Antibody variants against a transthyretin/hydroxyisourate hydrolase domain protein

The target is a transthyretin/hydroxyisourate hydrolase domain-containing protein from Streptomycetaceae.

Target sequence: MLNVIAEALESVHGRSAVGLNARLESLLDNEWVLLAERRTDEDGRIDEWGHAGGHRGLYRIVFDVDRYFAGLGLTPGYPEVTTTFRASEEGAGHRVTLTFSPHRYAAVLSPT

Starting antibody Fv, numbered sequentially along each chain: VH: EVTLKESGPALVKPTQTLTLTCTFSGFSLNTPNLAIGWIRQPPGKALEWLANIDGDDKKTYNPSLKNRLTISKDTSKNQVVLTMTNMDPVDTATYYCARVFHGVIMVWGQGTMVTVSS VL: DIQMTQSPSSLSASVGDRVTITCLASEDIMSPLAWYQQKPGKAPKLLIYAARTLHSGVPSRFSGSGSGTDYTLTISSLQPEDFATYYCQQYYSDVLTFGGGTKVEIK

A model of the two together, with the target as the first chain:
């Protein structure tokens, strides 16, 4: 089963980023194929991507930072943040934590 | 170019076992995230998923048909085989094999018509 | 099993018409939903996956929308080559299920 948690913190105030759009993609034939697209919830998290298949392979999460800040009337210094990771068939989970502001970001991939 | 082709008998008698072979090219089942699936369609009716097999030999079956279906692969021949036991006239359908990625049927074979009749 | 209910089962429309087909899931499927087009005597082909993503080579007059349990395929301006049967399919579960199909006929 695919086990991926994404979470996002807006770093100016140290708060969860609510409504940040993110997409989960997997690589097929040298093209990234969209698996799911979600928005962070009230806690700044995406715990469920809807697809239950847990295949080994290359995956990425792309956070749409432009869209997030456009709702606030701001243009960030970067349009998106992409975190690529390799999934194991051994069932280990993945967590991607994004901490960001209009001109700075940090993304951390960790096992769960 | 990705292709899949179904082969097997066009006519099967009731109670017999159907064996269908999917021969594919343009990809390997050892590729991560890929499966071969089987789908059938009775004449004039809706599509029905039967089974999937992936490169790690993970198999999933339609629960309503699970005790009649067996799916297997021969990676060296780029073939997947579906066996369905105890055929009945209601099983008359076009049978498709397909390339499946995370449950999406990306590429379909041309299909093979199987008639179950005395 | 997740049941997919498609409506209408058939419709007649003229070239240039906007056509809308709906697909209802028996439970929330969170957008893993595909649409297939099948012309008479041919295998189905993928149109849309992940509810709204157009497969490569599919004309832009096709679009998908929806979330949760309710999903829609829209053809913005029907063309003569679009008469076919359309199927939705969920892949939220490992048990893949299809809708009953919608036959689109030219008036």
């Amino acid at each position: 089963m695919l086990n991926v948690i994404a979470e996002a913190l807006e770093s100016v105030h140290g708060r969860s980023a609510v409504g940040l759009n993110a997409r989960l993609e997997s690589l097929l034939d040298n093209e990234w194929v969209l698996l799911a697209e979600r928005r962070t919830d009230e806690d700044g998290r995406i715990d469920e991507w809807g697809h239950a298949g847990g295949h080994r392979g290359l995956y990425r999460i792309v956070f749409d930072v432009d869209r997030y800040f456009a709702g606030l009337g701001l243009t960030p210094g970067y349009p998106e943040v992409t975190t690529t990771f390799r999934a194991s068939e051994e069932g280990a989970g993945h967590r991607v934590t994004l901490t960001f502001s209009p001109h700075r970001y940090a993304a951390v991939l960790s096992p769960t | 170019e990705v292709t899949l082709k179904e082969s097997g008998p066009a006519l099967v008698k009731p109670t017999q076992t159907l064996t269908l072979t999917c021969t594919f090219s343009g990809f390997s089942l050892n590729t991560p995230n890929l499966a071969i699936g089987w789908i059938r369609q009775p004449p004039g009716k809706a599509l029905e998923w039967l089974a999937n097999i992936d490169g790690d030999d993970k198999k999933t079956y339609n629960p309503s048909l699970k005790n009649r279906l067996t799916i297997s692969k021969d990676t060296s021949k780029n073939q997947v085989v579906l066996t369905m036991t105890n055929m009945d006239p209601v099983d008359t359908a076009t049978y498709y094999c397909a390339r499946v990625f995370h449950g999406v049927i990306m590429v379909w074979g041309q299909g093979t018509m199987v008639t179950v009749s005395s | 099993d997740i049941q997919m209910t498609q409506s209408p089962s058939s419709l007649s429309a003229s070239v240039g018409d906007r056509v809308t087909i709906t697909c209802l899931a028996s439970e929330d499927i969170m957008s893993p939903l595909a649409w297939y087009q099948q012309k008479p005597g041919k295998a189905p082909k993928l149109l849309i996956y992940a509810a709204r993503t157009l497969h490569s080579g599919v004309p832009s007059r096709f679009s998908g929308s929806g979330s949760g349990t309710d999903y829609t395929l829209t053809i913005s301006s029907l063309q003569p080559e679009d008469f076919a049967t359309y199927y939705c399919q969920q892949y939220y579960s490992d048990v893949l299920t299809f809708g009953g199909g919608t036959k689109v006929e030219i008036k």

All structures and binding outcomes here are computed, not measured.

Q: What does light-chain p.Met30Trp, in CDR-L1, do to the starting design?

A: Predicted affinity is about the same, so the start remains the running best. Tryptophan, like methionine, rests against target Arg38 and hydrogen-bonds to it through the backbone. That bond needs no particular side chain, which may explain the tolerance.

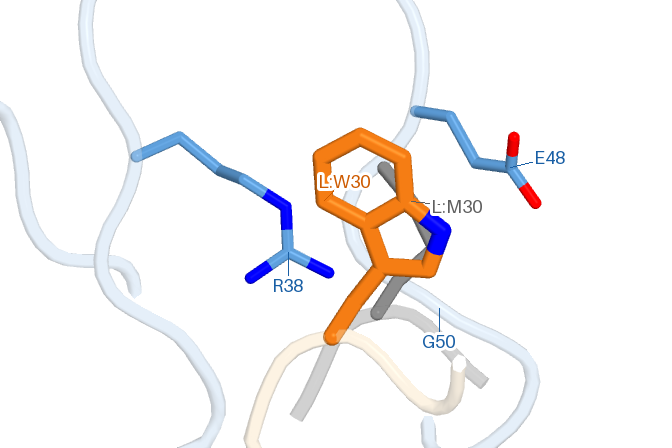
Light-chain p.Met30Trp, with the old side chain gray, the new one orange, and target Arg38, Glu48 and Gly50 blue. The close-ups each come from a single predicted structure, whose polar contacts are dashed; the description keeps to bonds found in a majority of the models.

Q: How does heavy-chain p.Phe101Tyr, in CDR-H3, fare?

A: It is predicted to be harmless but no better, and is not kept. Phenylalanine lies against target Ser26, Leu28 and Val33. Tyrosine still covers the two hydrophobic residues and hydrogen-bonds to target Ser26 and the Leu27 backbone. Those bonds may only repay the cost of removing water from the hydroxyl.

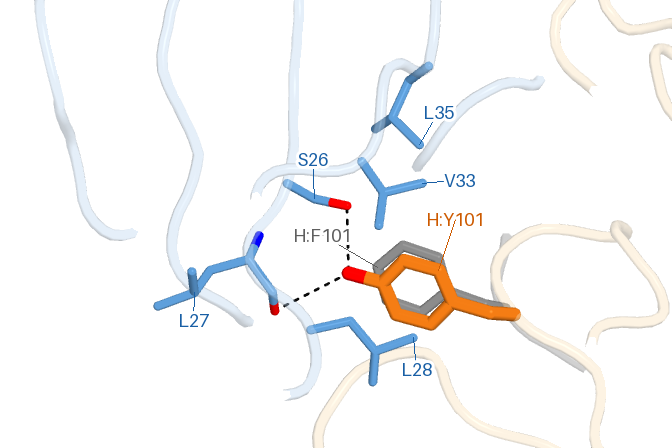
Heavy-chain p.Phe101Tyr with target Ser26, Leu27, Leu28 and Val33.

Q: What follows from heavy-chain p.Asn33Asp, in CDR-H1?

A: Predicted affinity holds steady, and asparagine stays. Aspartate keeps the contact with target His55 but gives up a hydrogen bond to target Ser26, suggesting that this bond is dispensable.

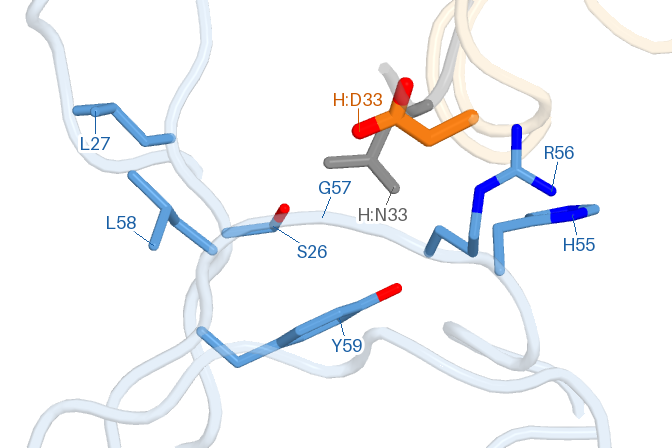
Heavy-chain p.Asn33Asp with target Ser26, His55, Arg56 and Tyr59.

Q: What about heavy-chain p.Phe101Val?

A: This candidate is far less likely to bind, by the model, and is dropped. No reliable bound structure emerges. Valine is probably too short to span target Ser26, Leu28 and Val33 as the ring does.

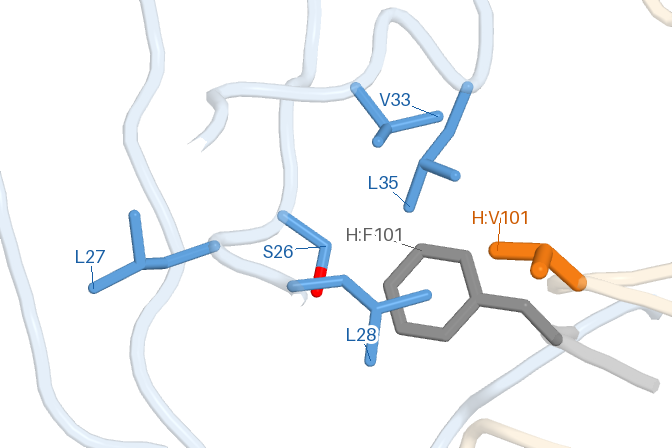
Heavy-chain p.Phe101Val with target Ser26, Leu28 and Val33.

Q: How does heavy-chain p.Asp56Asn/p.Phe101Ser, in CDR-H2 and CDR-H3, compare?

A: Predicted affinity is far lower, and neither edit is kept. The antibody cannot be placed on the target with confidence. Asparagine lacks the charge for aspartate's salt bridge to target Arg56, and serine lacks the ring that covers target Leu28 and Val33. Either loss, or both, could be responsible.

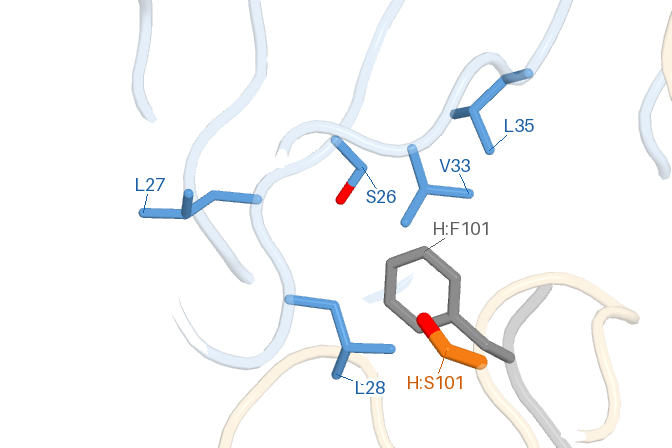
Heavy-chain p.Phe101Ser with target Ser26, Leu28 and Val33.

Q: What happens with heavy-chain p.Phe101Leu/light-chain p.Ala50Val, the latter in CDR-L2?

A: The pair is predicted to be very harmful and is discarded. Its bound arrangement is uncertain. Leucine is hydrophobic but lacks phenylalanine's flat face, while valine might crowd the spot where alanine meets target Leu34. This candidate cannot separate the two effects.

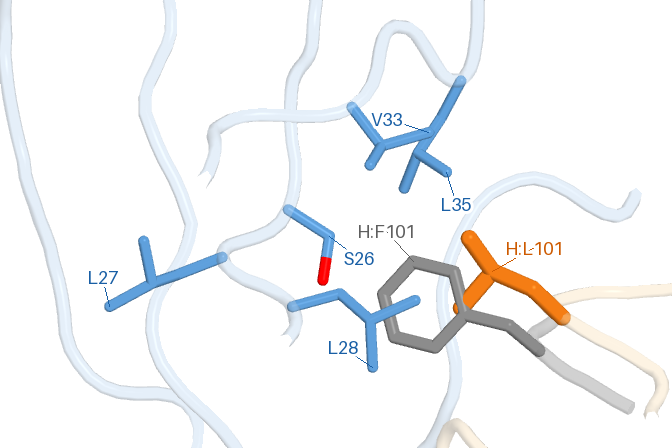
Heavy-chain p.Phe101Leu with target Ser26, Leu28 and Val33.

Q: And light-chain p.Tyr92Gln, in CDR-L3?

A: Predicted affinity is essentially unchanged, so the start is still the running best. Tyrosine sits against target Gly50, whereas glutamine only grazes the target loop from Gly50 to Ala52. This ring appears to contribute little.

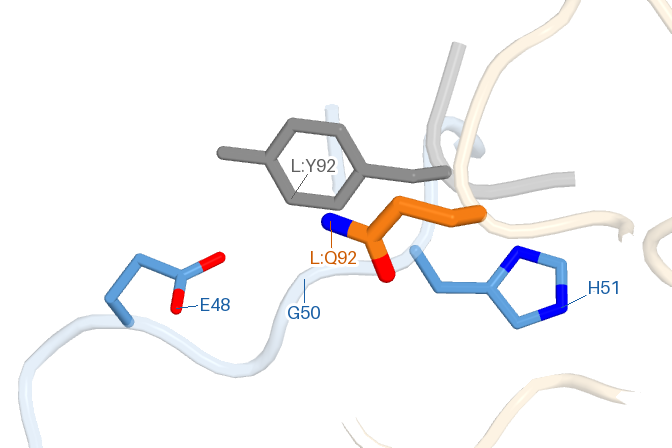
Light-chain p.Tyr92Gln with target Glu48, Gly50 and His51.

Q: What does heavy-chain p.Leu34Val, in CDR-H1, do?

A: Predicted affinity increases, and this candidate becomes the running best. Leucine presses against target Leu28, which the shorter valine only brushes. Heavy-chain Arg99 now packs there, while heavy-chain Asn33 and His102 gain hydrogen bonds to the target's Arg56 backbone and Ser26, respectively. Some packing against target His55 is lost. The smaller side chain may let its neighbours settle better, though the same new bonds appear with light-chain p.Met30Trp without benefit.

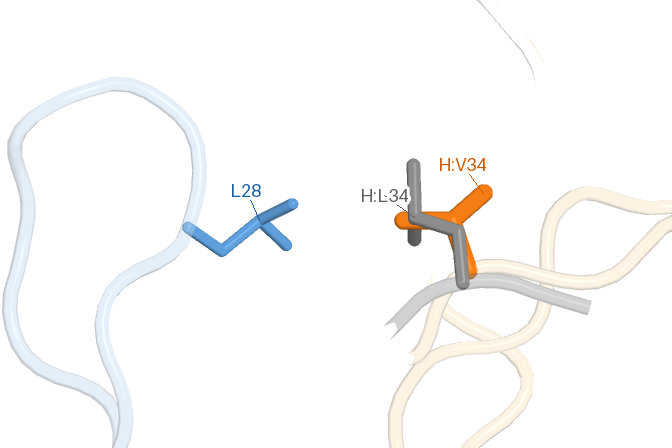
Heavy-chain p.Leu34Val with target Leu28.

Q: With heavy-chain Val34 in place, how does heavy-chain p.Asn33Leu fare?

A: Predicted affinity decreases sharply, so asparagine is retained. In the running best, it hydrogen-bonds to target Tyr59 and the backbone of target His55 and Arg56. Leucine merely leans on His55, and heavy-chain His102 loses its contacts with target Ser26 and Tyr59. A new bond from light-chain Asp94 to target His51 does not make up for this. Given the earlier tolerance of aspartate, the position seems to need a small polar side chain.

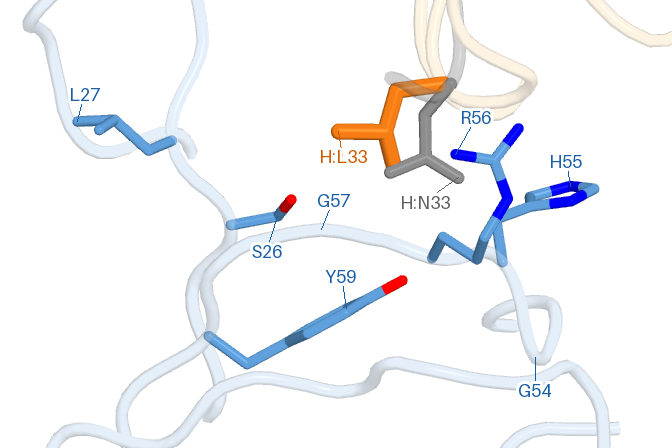
Heavy-chain p.Asn33Leu with target Ser26, His55, Arg56 and Tyr59.

Q: What about heavy-chain p.Thr31Glu/p.Val104Ile, in CDR-H1 and CDR-H3?

A: This candidate is more likely to bind, by the model, and both edits enter the running best. Isoleucine just reaches target Val33, where valine has no lasting contact, and heavy-chain Met106 gains packing against target Leu28. Threonine skims Leu28, while the glutamate replacing it lies near target Asp29, a normally unfavorable pairing of negative charges. Better hydrophobic packing is a plausible explanation, but neither edit can be credited alone.

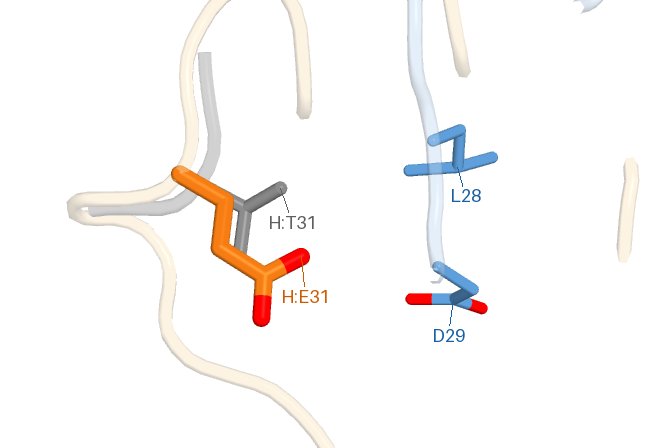
Heavy-chain p.Thr31Glu with target Leu28 and Asp29.

Q: What follows from heavy-chain p.Ile104Ser?

A: Predicted affinity is lower, and isoleucine stays. Serine loses the light contact with target Val33, and heavy-chain Arg99 and Met106 no longer pack against target Leu28. Hydrophobic bulk here may help hold CDR-H3 in shape.

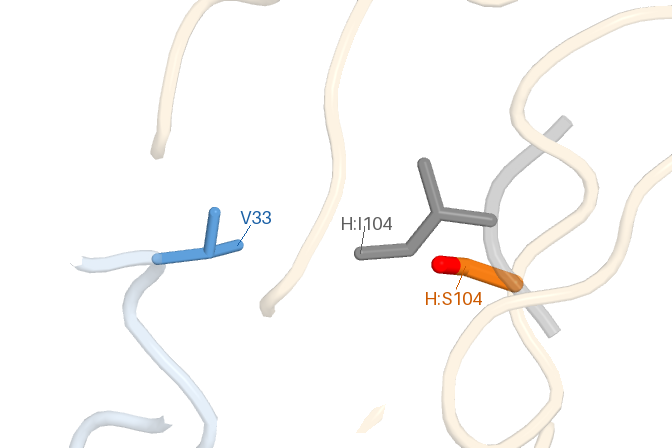
Heavy-chain p.Ile104Ser with target Val33.

Q: How does heavy-chain p.Phe101Ile compare with the running best?

A: It is predicted to be very harmful and is set aside. Of the ring's partners, target Ser26, Leu28 and Val33, isoleucine keeps only Leu28. The antibody shifts, and heavy-chain Arg99 and Met106 lose their packing against that leucine. Hydrophobicity without an aromatic ring appears insufficient here.

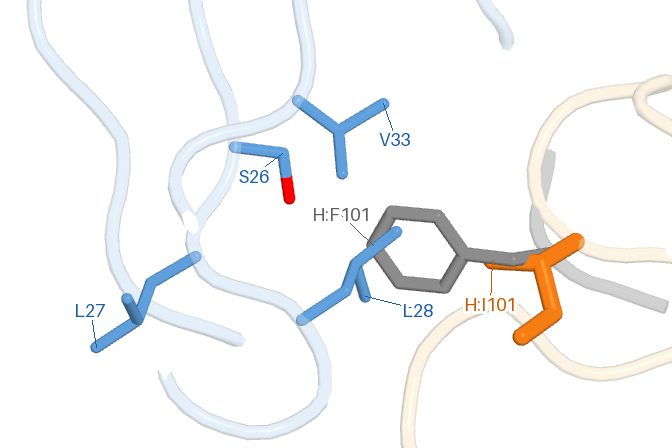
Heavy-chain p.Phe101Ile with target Ser26, Leu28 and Val33.

Q: What happens with light-chain p.Ser31Asp, in CDR-L1?

A: The edit is predicted to be helpful and joins the running best. Serine has no consistent target contact, while aspartate comes just within reach of target Arg38. Opposite charges may attract here, but no salt bridge is seen, so the contacts explain the gain only weakly.

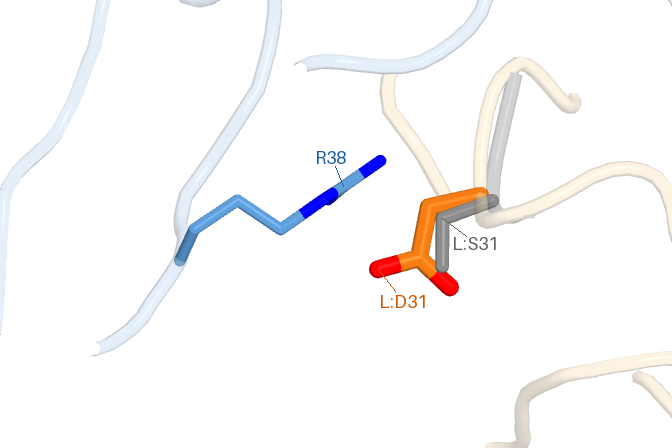
Light-chain p.Ser31Asp with target Arg38.

Q: And heavy-chain p.Asn30Gln, in CDR-H1?

A: Predicted affinity stays level, and the edit is not carried forward. Both residues hydrogen-bond to target Arg56 through their own backbone, so side-chain length probably matters little.

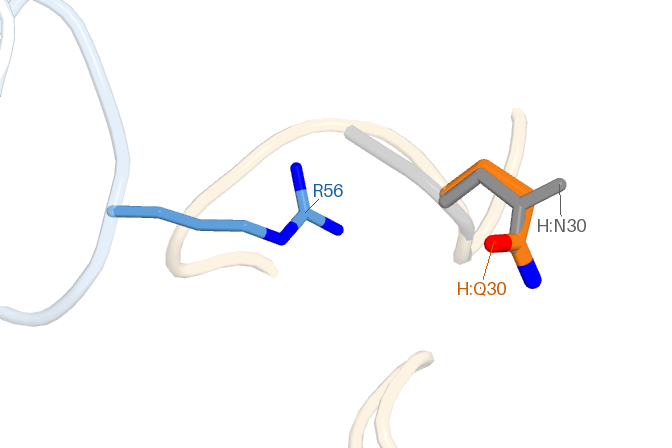
Heavy-chain p.Asn30Gln with target Arg56.

Q: What does heavy-chain p.Arg99Gly, in CDR-H3, do?

A: Predicted affinity decreases, and arginine is kept. It lies along target Leu28 and forms a salt bridge with target Asp29, whereas glycine does neither. These losses, perhaps with added loop flexibility, seem to outweigh any relief from heavy-chain Glu31 no longer sitting near Asp29.

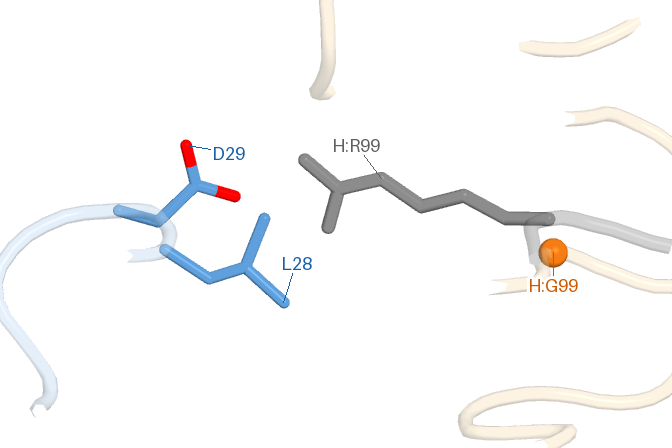
Heavy-chain p.Arg99Gly with target Leu28 and Asp29.

Q: Which candidate is best overall?

A: The one carrying heavy-chain p.Thr31Glu/p.Leu34Val/p.Val104Ile and light-chain p.Ser31Asp. Its predicted affinity is far higher than the start's, and its interface is modelled with confidence.

Final sequence: VH: EVTLKESGPALVKPTQTLTLTCTFSGFSLNEPNVAIGWIRQPPGKALEWLANIDGDDKKTYNPSLKNRLTISKDTSKNQVVLTMTNMDPVDTATYYCARVFHGIIMVWGQGTMVTVSS VL: DIQMTQSPSSLSASVGDRVTITCLASEDIMDPLAWYQQKPGKAPKLLIYAARTLHSGVPSRFSGSGSGTDYTLTISSLQPEDFATYYCQQYYSDVLTFGGGTKVEIK

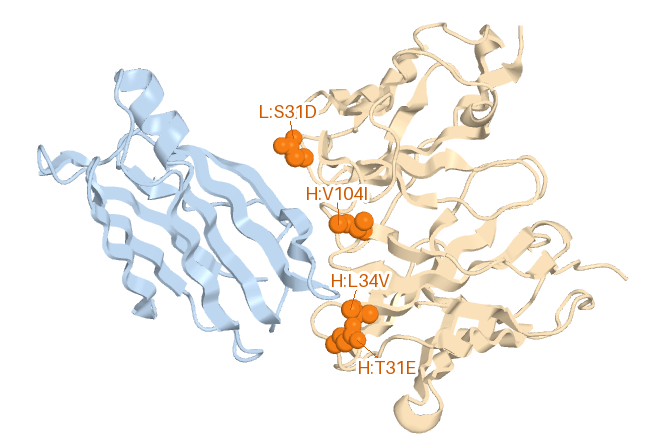
The final complex, with the target pale blue, the antibody pale orange and side chains that differ from the start as orange spheres.

Q: What does this target want from a binder?

A: The predictions favor CDR-H3 packed over the target strands bearing Ser26, Leu28 and Val33. On the heavy chain, that means phenylalanine or tyrosine at 101, arginine at 99 to pair with target Asp29, a hydrophobic residue such as isoleucine at 104, and valine over leucine at nearby 34. They also favor a small polar residue at heavy-chain 33, beside target His55 and Arg56, and aspartate at light-chain 31, near target Arg38.

Heavy-chain Pro32, Asp56, His102 and Met106 and light-chain Tyr49 and Ala50 also support the modelled interface, though none is varied alone. Heavy-chain 30 and light-chain 30 and 92 each tolerate the one replacement tried. The predictions argue against a non-aromatic residue at heavy-chain 101 and, on the same chain, leucine at 33, glycine at 99 and serine at 104.